The starting design is a 74-residue, three-helix minibinder that lays its first two helices against a soluble ligand binding domain-containing protein from Verrucomicrobiota.

Target: MCALSGCVSKSEAEAKARTAYLQGQREAELRMQQQPRVPTVTVVGNVSNPAIPWTEDLTLVKAIVAAGYRGKTDPTQIVIVRNGQGIQVDPKTLLAGEDVPLQANDVVALKQ

Starting design: SEEEEAFRFALSMLRAMRRVVGGNPAKERRALGIFLRASGEGQESLSQGESFSAAEERIRKKFRKHLARLRRSD

Structure prediction before any mutation:
Amino acid sequence: MCALSGCVSKSEAEAKARTAYLQGQREAELRMQQQPRVPTVTVVGNVSNPAIPWTEDLTLVKAIVAAGYRGKTDPTQIVIVRNGQGIQVDPKTLLAGEDVPLQANDVVALKQ
Amino acid sequence: SEEEEAFRFALSMLRAMRRVVGGNPAKERRALGIFLRASGEGQESLSQGESFSAAEERIRKKFRKHLARLRRSD
Repeated sequence: MCALSGCVSKSEAEAKARTAYLQGQREAELRMQQQPRVPTVTVVGNVSNPAIPWTEDLTLVKAIVAAGYRGKTDPTQIVIVRNGQGIQVDPKTLLAGEDVPLQANDVVALKQ
Repeated sequence: SEEEEAFRFALSMLRAMRRVVGGNPAKERRALGIFLRASGEGQESLSQGESFSAAEERIRKKFRKHLARLRRSD
């Protein structure tokens, strides 16, 4: 609360600017904590590490290895969600060693 | 790096299973599950501080059993 003293306009303006700066900084910190600051790929499923940093070298196999599957059920399918489109990955593609490059913000869904 | 070793090991498992599945769709799905679980065990071991060499040896033993079973399944 600004005191009722005579340091009204300059003190108040400086306090408001400082408050706005600190609130903006806090909001940025909260966004960094809740949203990735670096580009990422998200692996959805029973995995240990769902948020994988994206790099130009990131592939589907690398992302799956890094995510650490923890499922105990039989095999399922893998879907890459990109720009709202589901791209189903044929197991034959992975077995052939045809590694799939990933893009930032891809979601890799491991369906149980 | 151990991450690169884990990646190369994952690729080797996929290649070995490819020779066994021979284009059979049911075996391809089972191979997917084997891959997911083996790579997950590898990542868990690394996160626990185990050297990749030790984890790889244990996982390879389990993988050979899965591979033999996959070969016999129809």

The binder's Phe7, Leu11, Leu14 and Phe35 gather around target Val61, while its Glu28 forms a salt bridge with target Lys92. Structures and outcomes here are computed rather than measured, with each swap's effect inferred from how a prediction rates the interface. Swaps always name binder residues, and each mutant is compared with the baseline, the best design so far.

## Mutant 1

What does His66Ser do to a third-helix position with no steady target contact?

Computed binding is essentially unchanged. Serine makes no lasting contact either, and the starting design remains the baseline.

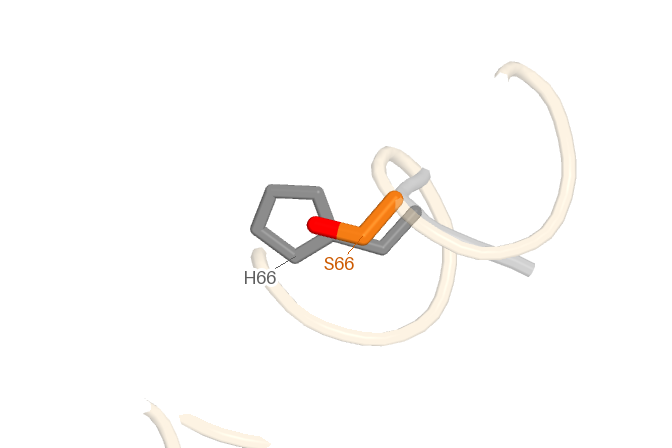
His66Ser, with no target residue near enough to draw; close-ups show old side chains in gray, new ones in orange and target residues in blue. The close-ups each come from a single predicted structure, whose polar contacts are dashed; the discussion ignores those that don't recur across predictions.

## Mutant 2

Ala10 grazes target Val61 and Val65, Leu32 rests on target Ile78, and Arg37 lies against target Tyr69 and Lys72. How do Ala10Lys, Leu32Tyr and Arg37Lys fare together?

They come out far behind in the prediction, which finds no reliable pose. Larger side chains at 10 and 32 may crowd the hydrophobic interface, but no swap is isolated.

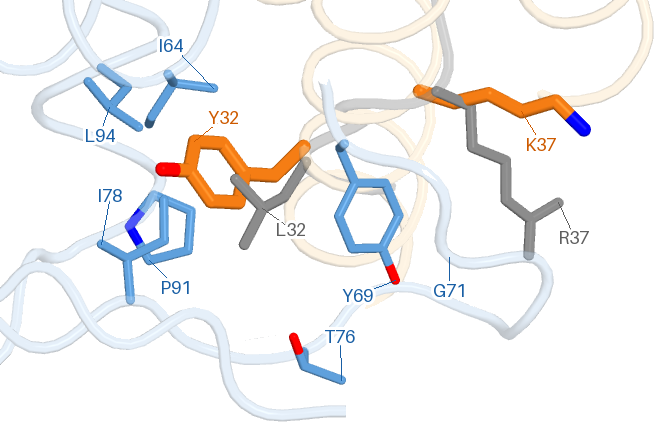
Leu32Tyr and Arg37Lys overlaid on the baseline pose, near target Tyr69, Ile78 and Pro91.

## Mutant 3

Leu11 sits against target Val61. What follows from Leu11Gln?

The swap is predicted to impair binding. Glutamine leaves Val61 and only brushes target Asp99, although binder Leu36 picks up target Ile64. The lost hydrophobic contact may contribute.

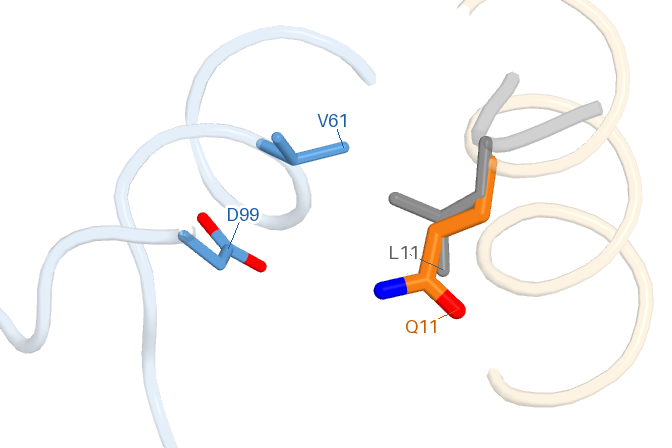
Leu11Gln with target Val61 and Asp99.

## Mutant 4

Ser12 has no steady partner, Leu32 touches target Ile78, and Leu36 touches target Tyr69. What happens with Ser12Arg, Leu32Ile and Leu36Ile?

Computed binding goes up, and all three swaps enter the baseline. Ile32 adds target Pro91, Ile36 adds target Pro75, Ile78 and Leu110, and Arg12 stays unengaged. Isoleucine branches closer to the backbone and plausibly fits this hydrophobic patch better, though the credit is shared.

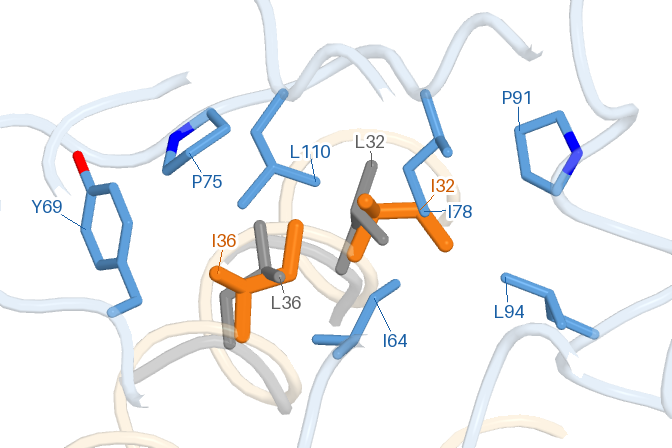
Leu32Ile and Leu36Ile among target Tyr69, Pro75, Ile78, Pro91 and Leu110.

## Mutant 5

Ala6 skims target Val65, Phe7 covers target Val61 and Lys62, Arg18 meets target Leu95 and Ala96, and Gly40 grazes target Gly68 and Tyr69. Where do Ala6Lys, Phe7Asn, Arg18Lys and Gly40Tyr lead?

This mutant is far inferior by the score. Asn7 loses Val61, Lys18 loses Ala96, and Lys6 still only skims Val65. Tyr40 settles against target Gly68, Tyr69 and Arg70, but its bulk may hold the helix away from that loop. The cause remains unresolved.

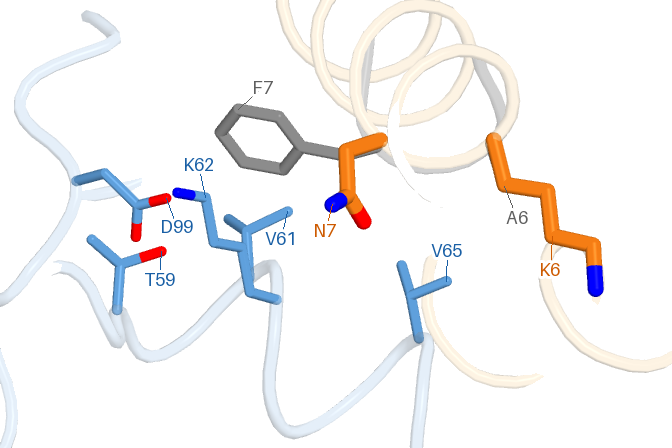
Phe7Asn and Ala6Lys beside target Val61, Lys62 and Val65.

## Mutant 6

Glu28 lies against target Leu95 and Lys92, forming a salt bridge with the lysine. What is the effect of Glu28Gln?

It is predicted to be severely damaging, and no convincing pose emerges. Glutamine keeps roughly the same shape without the charge, which suggests that the salt bridge anchors the binder.

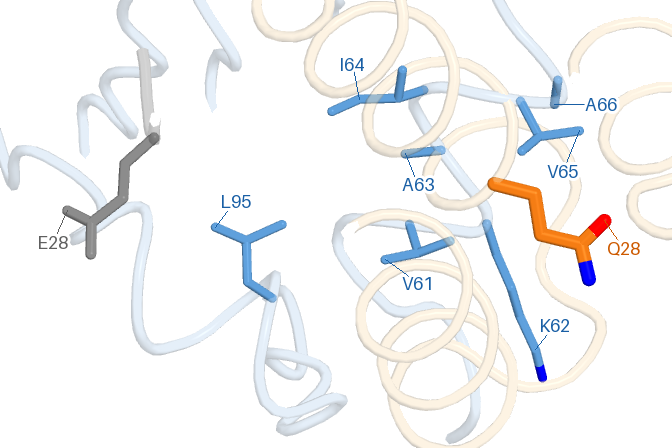
Glu28Gln overlaid on the baseline pose, with target residues including Val61, Ile64 and Leu95.

## Mutant 7

Ala10 brushes target Val61 and Val65, and Arg18 contacts target Leu95 and Ala96. Arg37 now hydrogen-bonds to the backbone of target Lys72 and pairs with target Asp74. How does the combination of Ala10Gln, Arg18Lys and Arg37His do?

Computed binding drops sharply, leaving the pose uncertain. Shorter, mostly neutral histidine would struggle to reproduce arginine's bonds, but the other swaps could also be responsible.

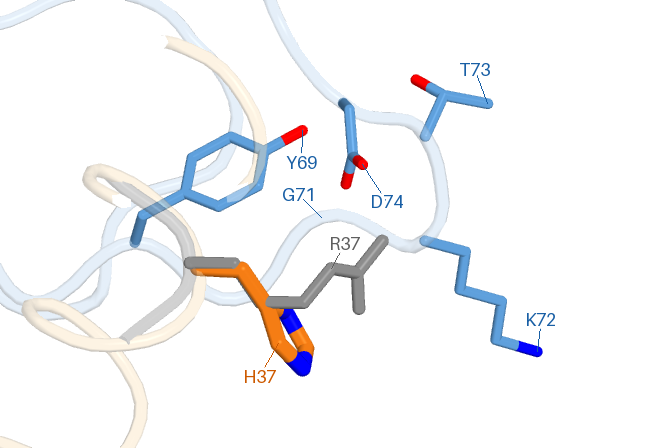
Arg37His overlaid on the baseline pose, beside target Tyr69, Lys72 and Asp74.

## Mutant 8

What if Leu11, the neighbor of target Val61, undergoes Leu11Arg?

The swap is predicted to be tolerated, and the baseline stands. Arginine gives up Val61 and just reaches target Gly97. Losing Val61 therefore cannot fully explain the glutamine result on the earlier baseline, and the contacts leave the difference unexplained.

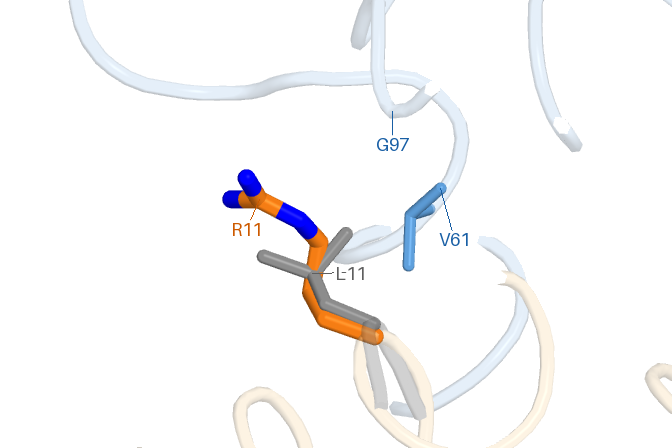
Leu11Arg with target Val61 and Gly97.

## Mutant 9

Phe7 covers target Val61 and Lys62, while Glu28 and Arg37 form salt bridges with target Lys92 and Asp74, respectively. What comes of Phe7Lys, Glu28Ala and Arg37Phe?

The mutant falls far behind in the prediction. Ala28 touches target Pro91, Phe37 only grazes target Tyr69 and Asp74, and Lys7 lies against the like-charged Lys62. Removing the salt bridges is a likely cause, consistent with Glu28Gln.

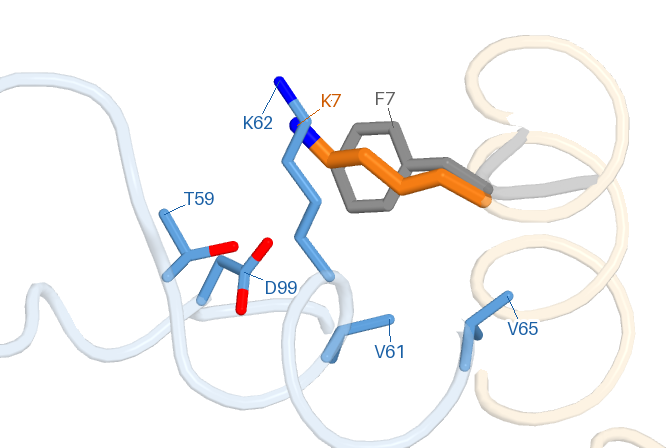
Phe7Lys near target Val61, Lys62 and Asp99.

## Mutant 10

Arg15 brushes target Leu95, Phe35 nestles against target Val61 and Ile64, and Gln43 meets target Gly68. How do Arg15Val, Phe35Met and Gln43Arg perform?

Together they are predicted to impair binding greatly, with no dependable placement on the target. Flexible methionine may be a poor substitute for the central aromatic ring, though it is not tested alone.

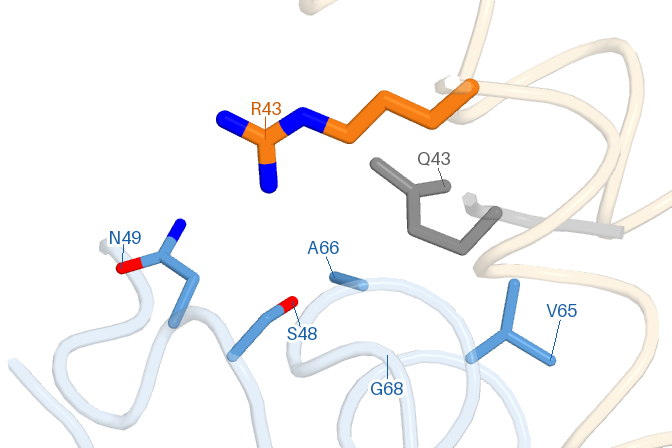
Gln43Arg near target Ser48, Ala66 and Gly68.

## Mutant 11

Glu3 and Ile59 lack steady partners, Phe7 contacts target Val61 and Lys62, and Ser39 touches target Val65. What do Glu3Met, Phe7Glu, Ser39Ile and Ile59Val add up to?

The prediction is about level, so none is kept. Met3 reaches target Val65 and Ala66, Glu7 forms a salt bridge with Lys62, Ile39 stays on Val65, and Val59 remains unengaged. Binder Phe35 loses Val61 and binder Ala31 loses target Leu95, so gains and losses may cancel.

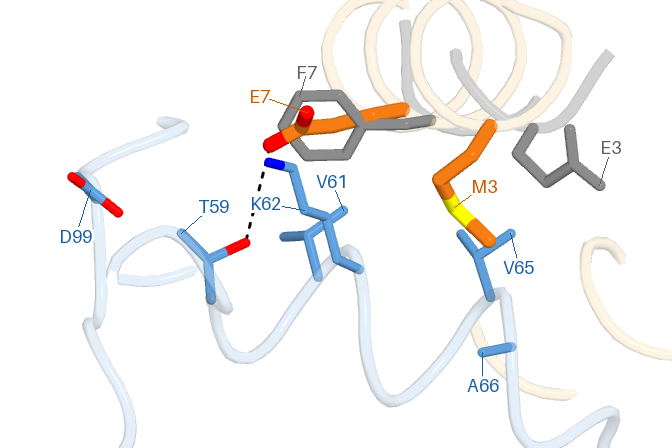
Phe7Glu and Glu3Met with target Val61, Lys62, Val65 and Ala66.

## Mutant 12

How does Phe7Glu behave alone, replacing the ring on target Val61 and Lys62?

Computed binding holds steady, as does the baseline. Glu7 touches Lys62 without a salt bridge, and binder Phe35 gains target Leu94. The ring at 7 appears dispensable.

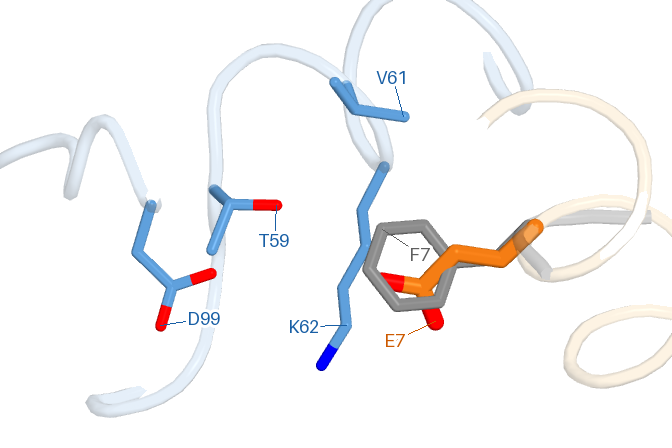
Phe7Glu beside target Val61, Lys62 and Asp99.

## Mutant 13

Phe7Tyr adds a hydroxyl to that same ring on target Val61 and Lys62. What is the result?

The two designs are comparable by the score, and phenylalanine stays. Tyrosine keeps those contacts and hydrogen-bonds to target Asp99, perhaps gaining little because the bond replaces bonds to water.

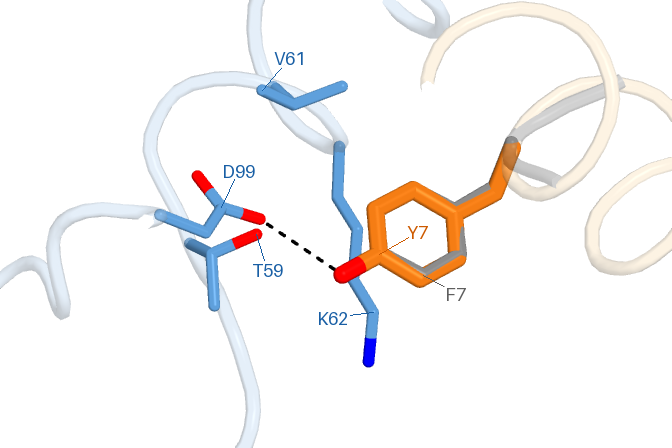
Phe7Tyr with target Val61, Lys62 and Asp99.

## Mutant 14

His66 still has no steady target contact. What does His66Ser do on the present baseline?

This time it comes out ahead in the prediction and is carried forward. Ser66 has no lasting partner either, so contacts offer no explanation. An indirect effect or variation between predictions is possible.

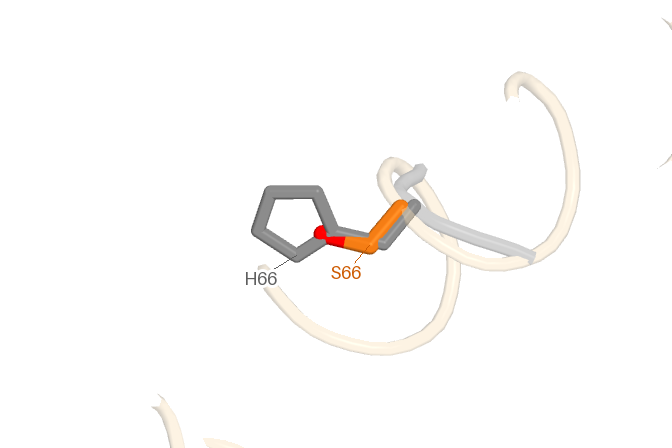
His66Ser, with no target residue within drawing range.

## Mutant 15

Phe7 contacts target Val61 and Lys62, Phe35 target Val61 and Ile64, and Ser39 target Val65, while Glu44 grazes target Ser48. What happens with Phe7Ile, Phe35Leu, Ser39Ile and Glu44Leu?

Computed binding goes down. Ile7 and Ile39 touch Val65 and Leu44 meets target Arg70, but Leu35 has no steady contact. Binder Ile32 also leaves target Ile78, and binder Gly33 loses its backbone hydrogen bond to target Pro75. The smaller residue at 35 may unsettle the second helix, although the swaps cannot be separated.

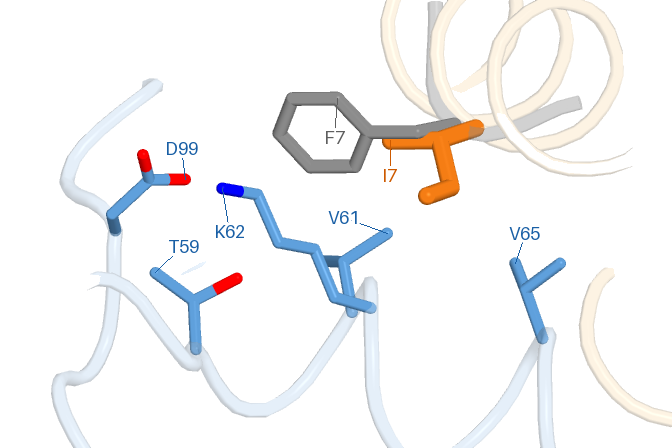
Phe7Ile near target Val61, Lys62 and Val65.

## Mutant 16

Ala6 skims target Val65, Phe7 covers target Val61 and Lys62, and the binder's Glu3 and Asp74 have no steady partners. How do Glu3Met, Ala6Leu, Phe7Glu and Asp74Pro fare?

The set is predicted to be advantageous and becomes the baseline. Met3, Leu6 and Glu7 all contact Val65, Glu7 retains Lys62, and Pro74 stays unengaged. Binder Gly40 and Gln43 gain hydrogen bonds to target Arg70, which binder Glu44 now touches too. Fuller burial of Val65 may help, but no single swap can take the credit.

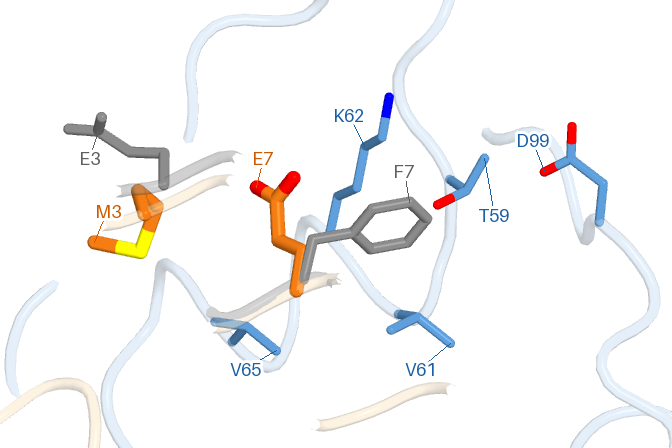
Phe7Glu and Glu3Met beside target Val61, Lys62 and Val65.

## The resulting design

Mutant 16 is the best overall, far superior to the start by the score and with a confidently predicted interface. It carries Glu3Met, Ala6Leu, Phe7Glu, Ser12Arg, Leu32Ile, Leu36Ile, His66Ser and Asp74Pro.

Final design: SEMEELERFALRMLRAMRRVVGGNPAKERRAIGIFIRASGEGQESLSQGESFSAAEERIRKKFRKSLARLRRSP

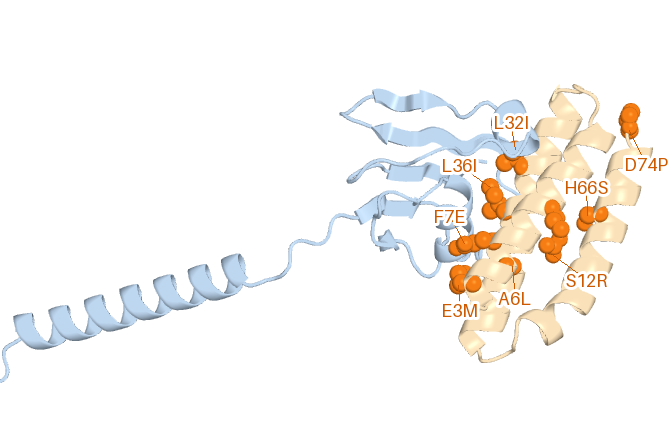
The final complex, with the target pale blue, the binder pale orange and side chains that differ from the start as orange spheres.

## What the target wants

The predictions favor a hydrophobic center flanked by charge pairs. On the binder, isoleucines at 32 and 36 suit the patch around target Ile78, Phe35 covers target Val61, Ile64 and Leu94, and Leu14 meets target Leu94 and Leu95. Nonpolar side chains at binder positions 3 and 6 cover target Val65 in the best design.

The clearest predicted need is a negative charge at binder position 28, facing target Lys92. Binder Arg37, paired with target Asp74, also looks worth keeping, although it is only ever replaced alongside other residues. Binder position 7 tolerates phenylalanine, tyrosine or glutamate, and position 11 leucine or arginine.

The predictions argue against glutamine at binder position 11 or 28. More tentatively, since the evidence comes from combined swaps, they disfavor enlarging the binder's Ala10 or Gly40, shortening its Arg18 to lysine, or removing the ring at 35.